The target is a glucosyl transferase from Cyanobacteriota.

Target sequence: MILTTVGTEPYPFNRLMSWLQVLVNRELIQEELIVQYGSCSVWPESKDCFADIPETELIQLGKDARLIIGHCDPHWLKCFDKTANPYILVPRAQCYKEHIDDRQIELASNLALAGVPIAWSPGDLVRFLHSPRRISRSTLMTVANETVKRSLKKGR

Starting minibinder: LNDFFSEKDFREAYKELLPVFTEYLGKGKTYEQIKDIVFDRVKKAIAGIPIKTQESIEKHLALYALVVKVIDAVIEYLKSQQ

Modelled complex:
């Protein structure tokens, strides 16, 4: 089972949902999906889907998943880095009205340099689905904290 | 392989990628490191192109499938030369 989570920000991440829908239709994902779609208005065909559930239940789904698809959010990392399961992150972009600014793009760029699988496109997502990987938790948290610190210094 | 790219596209991409692999192998890079370099170049080449419609997603997936197929052919060839 693959878990996809996009958080509950009031900015829809419909672009990722559309990518996943095409991957399912093209049988590039044949595994069962469980989807937290937050404020999205579309989502892929899935075994189960919900806008939101309690965080403890969501973390348990992450522990049961073979692979987790998420967004580039520091709270997301804090929740799901504790699972042993590999993950792929897709950054929200301000130009698509998916976030208030490009802080997820900045975090994604830094995480990619550290070896985190960041999908900038549906092709990247397919590539990482076939070759799951993780980096050390200490490296991940250092990169996430430094990126957030820089964003706060810029007044974001 | 797909509806978006022809055998000519495959041959042209092969001609472009073979020297890239040869150069970076000579610099001591592994095949996996060179794959990452190639996909980084693909990412940069398509930067700024929106990928949110079904057609754009499918065309992009077809491009990635072509690149993977060419990479596999280049690696197979290079391994056969040992």

All structures and outcomes here were computed, and none has been tested experimentally.

## Mutant 1

Q54F/L61R was predicted to fall far short of the starting design, our current lead. On binder helix 3, Q54 had only grazed target V22, while L61 had rested against target L23, L28 and P122. The mutant could not be placed reliably. A charged arginine in that hydrophobic patch was the likelier culprit, though it was not tested alone.

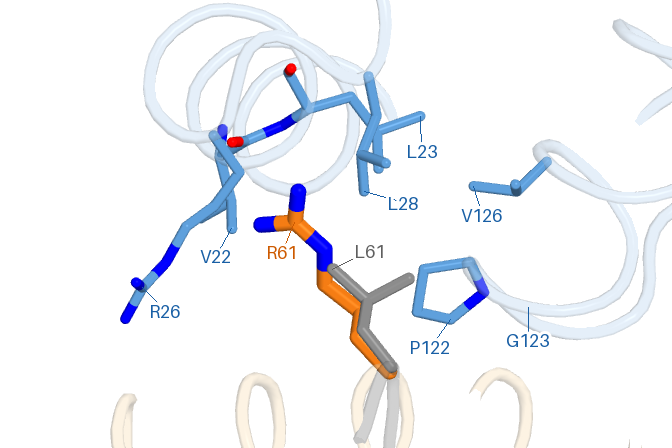
L61R on the earlier pose near target L23, L28 and P122, with the old side chain gray, the new one orange and target residues blue. These views use one predicted model apiece and draw its polar contacts as dashes; the description keeps to bonds found in a majority of the models.

## Mutant 2

Swapping in K43I/Y64S left predicted binding about the same. On helix 2, position 43 moved from target W120 to G123 and D124. The small serine at 64 lost tyrosine's hydrogen bond to target D124 and touched V126 instead. The binder shifted, and new contacts from its D3 and F4 may have offset the losses. The lead stayed unchanged.

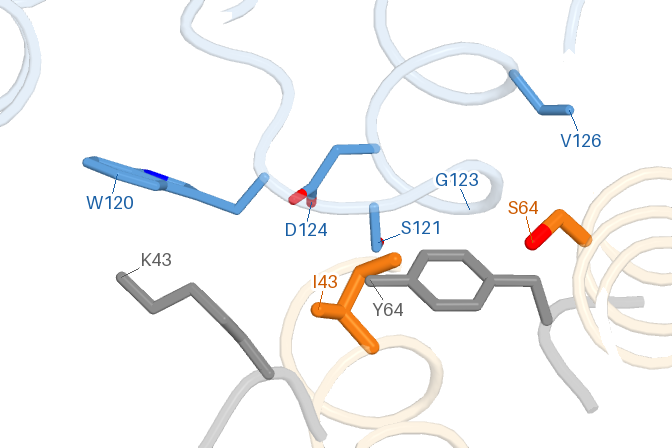
K43I/Y64S near target W120, G123, D124 and V126.

## Mutant 3

Predicted affinity after F39Y/I51F/I57Q/Y64N dropped sharply, and no dependable pose emerged. Each original residue had touched the target: F39 at R127, loop residue I51 at W19 and P122, I57 along S18, W19, V22 and P122, and Y64 at G123 and D124. Polar amides at 57 and 64 may have removed too much hydrophobic surface.

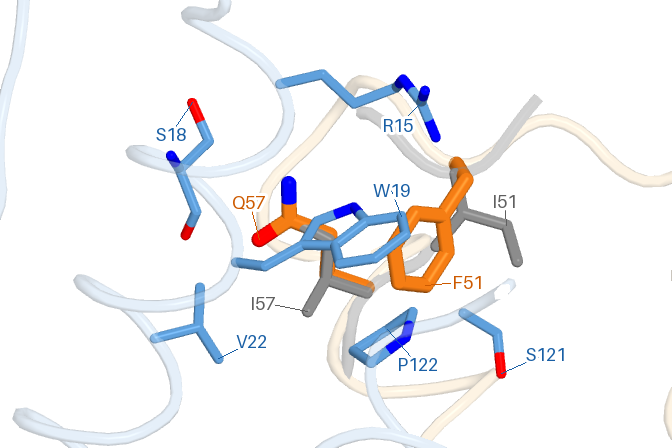
I51F/I57Q on the earlier pose near target W19, V22 and P122.

## Mutant 4

For V20I, the prediction was much better binding, and it became the current lead. Neither side chain at this helix 1 position touched the target consistently, so the extra carbon presumably acted through the binder's own packing. The pose shifted: binder D40 gained a salt bridge to target R127, K35 reached target H130 and F4 reached target R26. Contacts with target W120 and R15 were lost, as was a backbone hydrogen bond to W19.

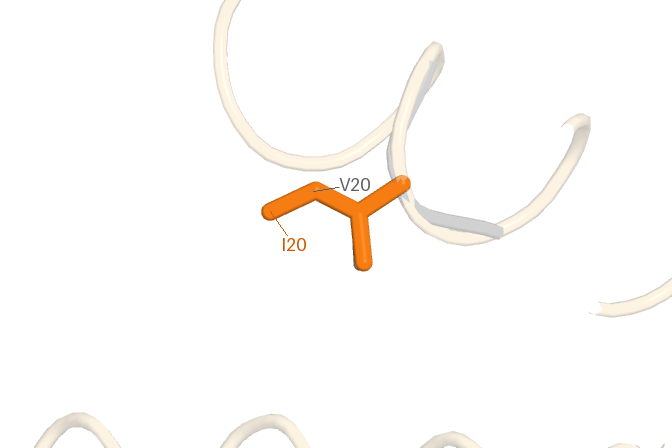
V20I with the old binder laid onto the new pose and no target residue close enough to draw.

## Mutant 5

H60F ranked far below the current lead in predicted binding. This helix 3 histidine had leaned on target P122 and hydrogen-bonded to S121 and the G123 backbone. Phenylalanine, which has no polar atoms in its ring, made no lasting contact. The binder also moved, losing the contacts gained with V20I. The site appeared to favor a hydrogen-bond donor.

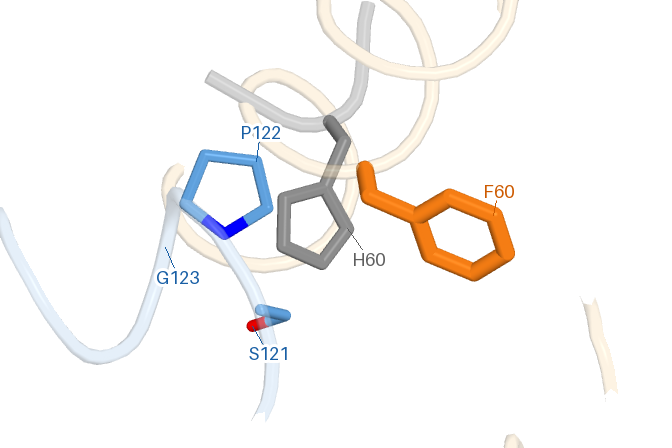
H60F beside target S121, P122 and G123.

## Mutant 6

Introducing Y64E made for a much weaker predicted binder, with no credible pose. The tyrosine had lain over target G123 and V126. Glutamate removed that ring and put a negative charge near target D124, and either could explain the loss.

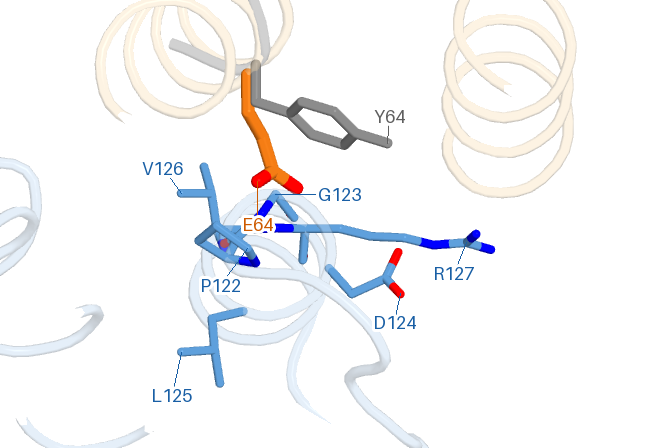
Y64E on the earlier pose near target G123, D124 and V126.

## Mutant 7

Expected affinity after N2L/E32Q/Y64L/D72P fell steeply, and the docking became uncertain. N2 and E32 had contributed little contact, but Y64 had covered target G123 and V126, and D72 had hydrogen-bonded to target H130. Proline could not replace that bond and may have distorted helix 3, although the four effects could not be separated.

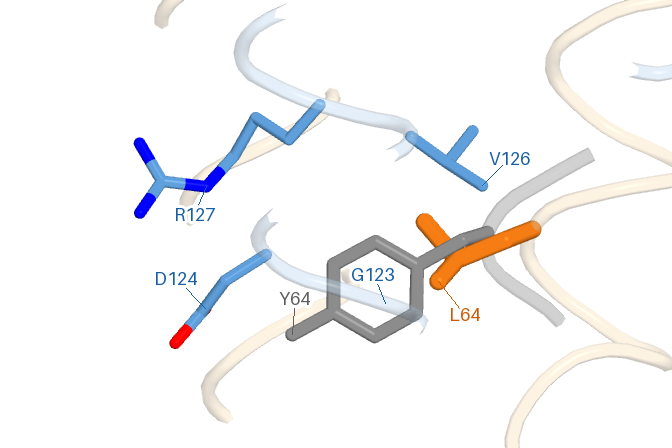
Y64L near target G123, D124, V126 and R127.

## Mutant 8

The outlook for E32D/I57K was much worse binding. The shorter acid on helix 2 still brushed target S131 but no longer reached R133. Lysine at 57 lost isoleucine's light touch on target P122, and nearby binder H60 lost its hold on P122 and G123. Charge beside this nonpolar patch may have unsettled the neighboring contacts.

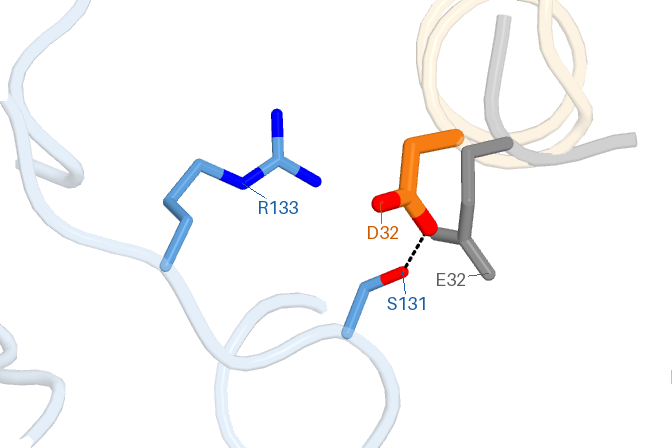
E32D near target S131 and R133.

## Mutant 9

K35R/E58T was predicted to trail the current lead by a wide margin. Arginine at 35 only skimmed target H130, where lysine had packed. Threonine at 58, short and neutral, could not keep glutamate's salt bridge to target R26. Binder D40 also lost its bridge to target R127, so weaker charge pairing was a plausible cause.

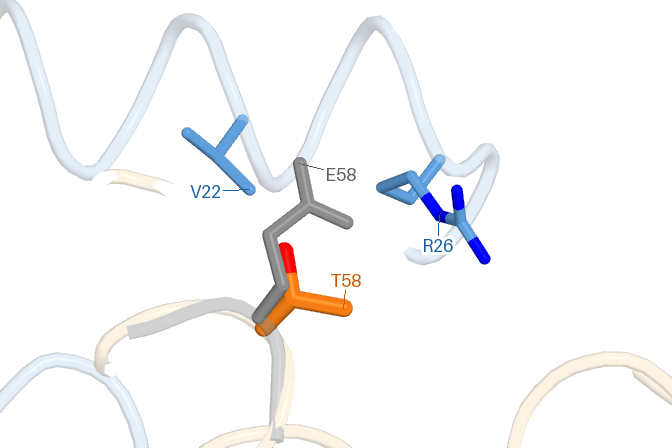
E58T near target V22 and R26.

## Mutant 10

With L1M/D36M/E58K/D72Y, the binder was expected to be far weaker and found no reliable placement. L1 had hardly touched the target. The three acids, however, had all had target partners: D36 with R127 and R133, E58 with R26, and D72 with H130. Removing them together probably spoiled the match to this arginine-rich surface.

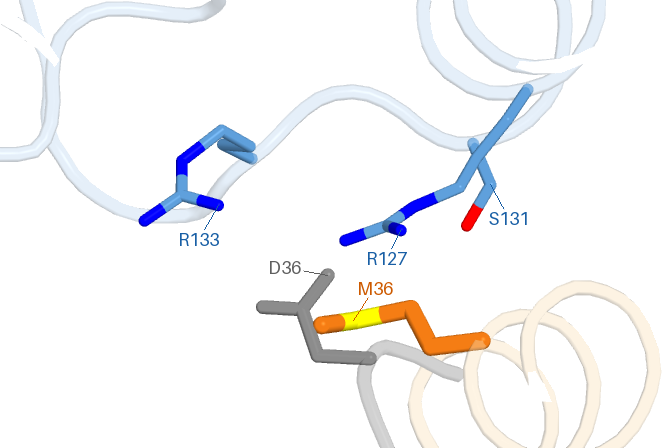
D36M near target R127, S131 and R133.

## Mutant 11

Computed affinity after N2G/E32G/D36I/F39L was greatly reduced, with no trustworthy pose. N2 and E32 had been marginal to the interface, though glycine at 32 could have loosened helix 2. Isoleucine could not reproduce D36's salt bridges to target R127 and R133, and leucine removed the ring that had lain against R127. No single cause was isolated.

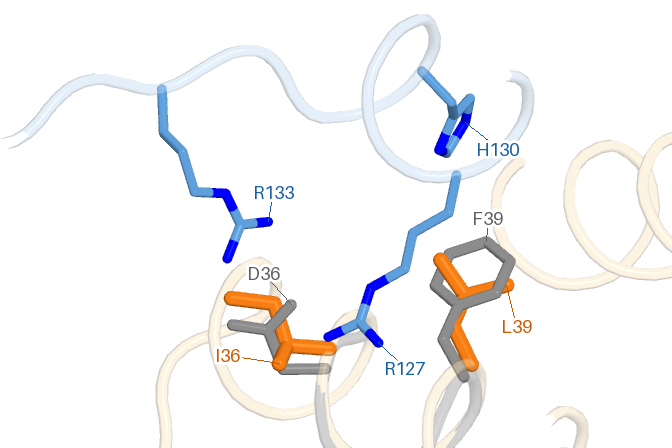
D36I/F39L on the earlier pose near target R127, H130 and R133.

## Mutant 12

In short, H60M/D72N was predicted to bind worse. Methionine at 60 packed against target S121 and P122 but made neither of histidine's hydrogen bonds. Asparagine at 72, similar in shape to aspartate but uncharged, let go of target H130. Either loss could have contributed.

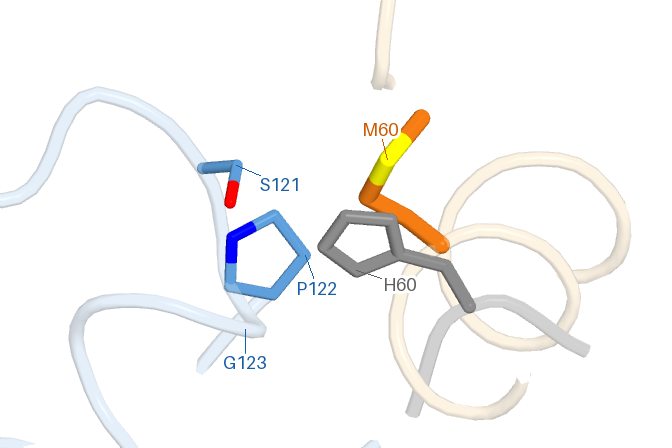
H60M beside target S121, P122 and G123.

## Mutant 13

D72T placed far behind the current lead in predicted binding. Threonine lost both the hydrogen bond and the packing with target H130. The interface reverted toward the starting contacts with target W19 and W120, and binder D40 parted from target R127. This single mutation suggested that D72 helped anchor the newer pose.

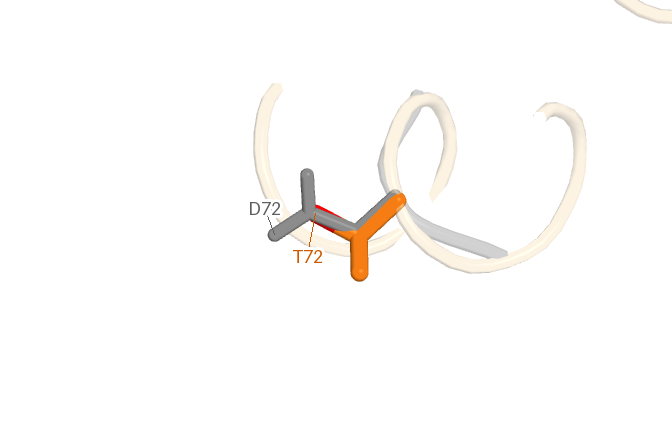
D72T with the old binder laid onto the new pose and no target residue close enough to draw.

## Mutant 14

Swapping in F39Y/I51A/E58S/D72S gave a much poorer predicted binder that could not be docked with confidence. Tyrosine preserved the ring facing target R127, but alanine trimmed the side chain touching target P122. The serines removed the acids paired with target R26 and H130. These three truncations seemed the more likely explanation.

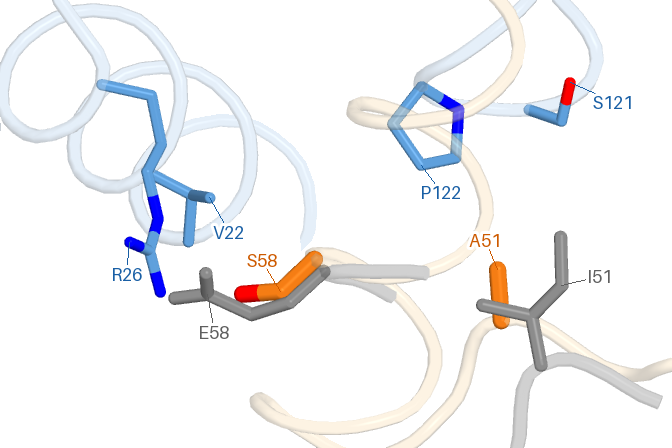
I51A/E58S near target V22, R26 and P122.

## Mutant 15

Predicted affinity after F4Y/L61I improved, and this pair joined V20I in the current lead. Isoleucine at 61 kept leucine's contacts with target V22, L23 and P122 and added V126. Tyrosine in the N-terminal loop stayed on target R26 but left L28. Binder I57 settled against target P122, while K35 left target H130. A snugger hydrophobic fit at 61 may have helped, but neither mutation was tested alone.

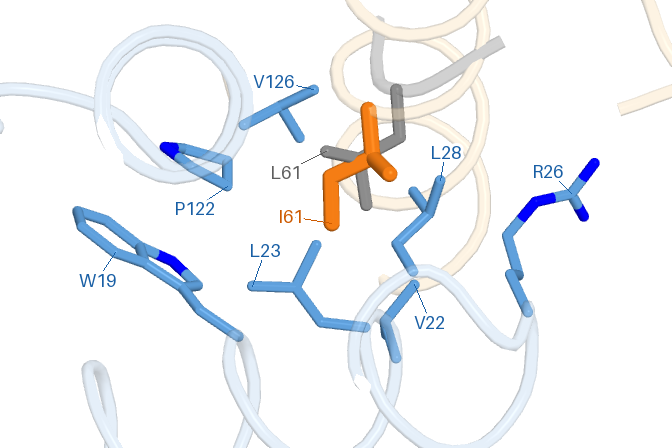
L61I among target V22, L23, P122 and V126.

## Mutant 16

For D3N/K43F/E58R/I61E, the prediction was far worse binding and no convincing pose. D3 had only grazed target R26, but K43 had formed a salt bridge with target D124 that phenylalanine could not make. Arginine at 58, where glutamate had touched target V22, brought a like charge near R26. Glutamate at 61 put charge into the hydrophobic patch. Any of the last three might have been costly.

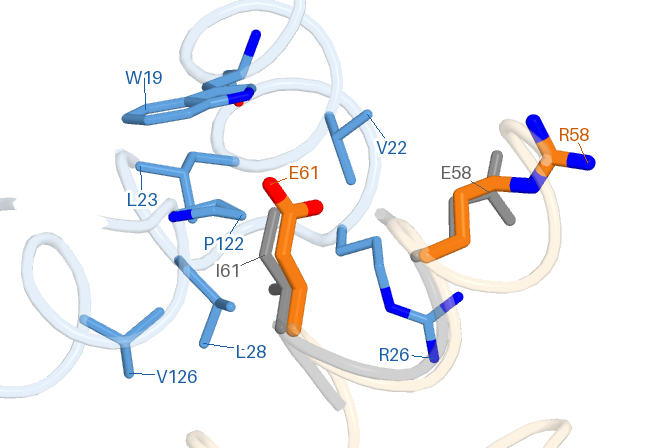
E58R/I61E on the earlier pose near target V22, L23, R26 and P122.

## Mutant 17

D40R/D72N was predicted to underperform the current lead badly. D40 on helix 2 had paired with target R127, and D72 had hydrogen-bonded to target H130. Neither replacement held a contact. Arginine would be expected to repel R127, and asparagine again failed to stand in for aspartate.

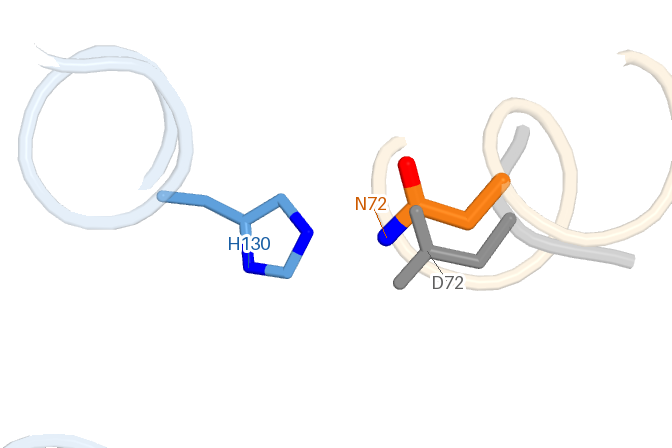
D72N near target H130.

## Mutant 18

Introducing Y4K/Y64N left the binder much weaker in the model. Lysine at 4 lost the contact with target R26, perhaps through charge repulsion. Asparagine at 64 still touched target G123 but not V126, and binder D40 lost its salt bridge to target R127. Both mutations traded broad packing surfaces for polar ones, so the blame could not be divided.

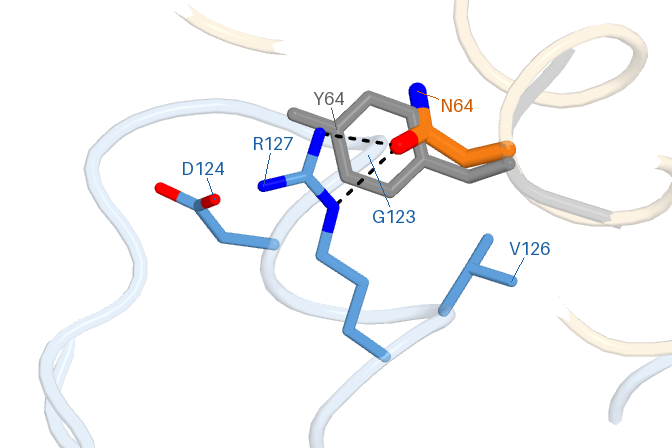
Y64N near target G123, V126 and R127.

## Mutant 19

Expected affinity after Y4L/F39Y/H60N/V68A improved, and all four mutations were kept. Leucine at 4 touched both target R26 and L28. Tyrosine at 39 stayed against target R127 and added a hydrogen bond to H130. Asparagine at 60 preserved the P122 packing and the hydrogen bond to the target's G123 backbone, which phenylalanine and methionine had lacked. Alanine at 68 still met target H130.

Elsewhere, binder E32 hydrogen-bonded to target S131 and I71 reached H130, while I61 lost target V126. The gain belonged to the set as a whole. F39Y had also appeared in two mutants that fared badly, showing how little a group's outcome says about one member.

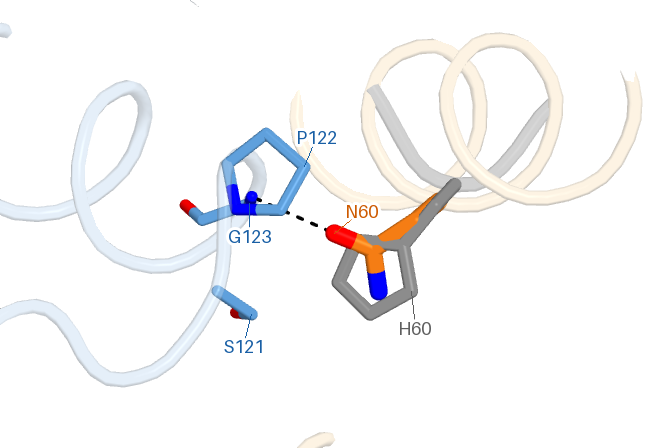
H60N beside target S121, P122 and G123.

## The final design

Mutant 19 was the best overall, carrying F4L/V20I/F39Y/H60N/L61I/V68A relative to the start. It was predicted to bind far better than the starting design, with a confidently modelled interface.

Final sequence: LNDLFSEKDFREAYKELLPIFTEYLGKGKTYEQIKDIVYDRVKKAIAGIPIKTQESIEKNIALYALVAKVIDAVIEYLKSQQ

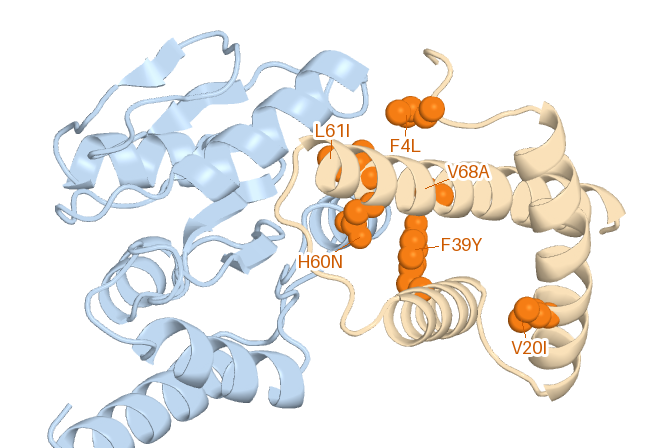
The final complex, with the target pale blue, the binder pale orange and side chains that differ from the start as orange spheres.

## What the target wants from a binder

The predictions favored a hydrophobic center, with binder I51, I57 and I61 covering the patch formed by target W19, V22, L23 and P122, and an uncharged residue at 4 against target R26 and L28. Beside this, binder position 60 suited a hydrogen-bond donor to the target's G123 backbone, either histidine or asparagine. Tyrosine was preferred at 64, over target G123 and V126, although serine was tolerated alongside K43I in the starting design.

Around that center, the predictions favored complementary polar groups: binder D36 and D40 for target R127, with D36 also reaching R133, binder E58 for target R26, and binder K43 for target D124. Target H130 took hydrogen bonds from binder Y39 and D72, with packing from A68 and I71. Away from the interface, isoleucine at binder position 20 gave the largest predicted gain.

The changes most clearly disfavored, because they were tested alone, were H60F, Y64E and D72T. Combined mutants also argued, less directly, against charge at binder positions 57 and 61 and against removing or reversing the acids facing the target's arginines.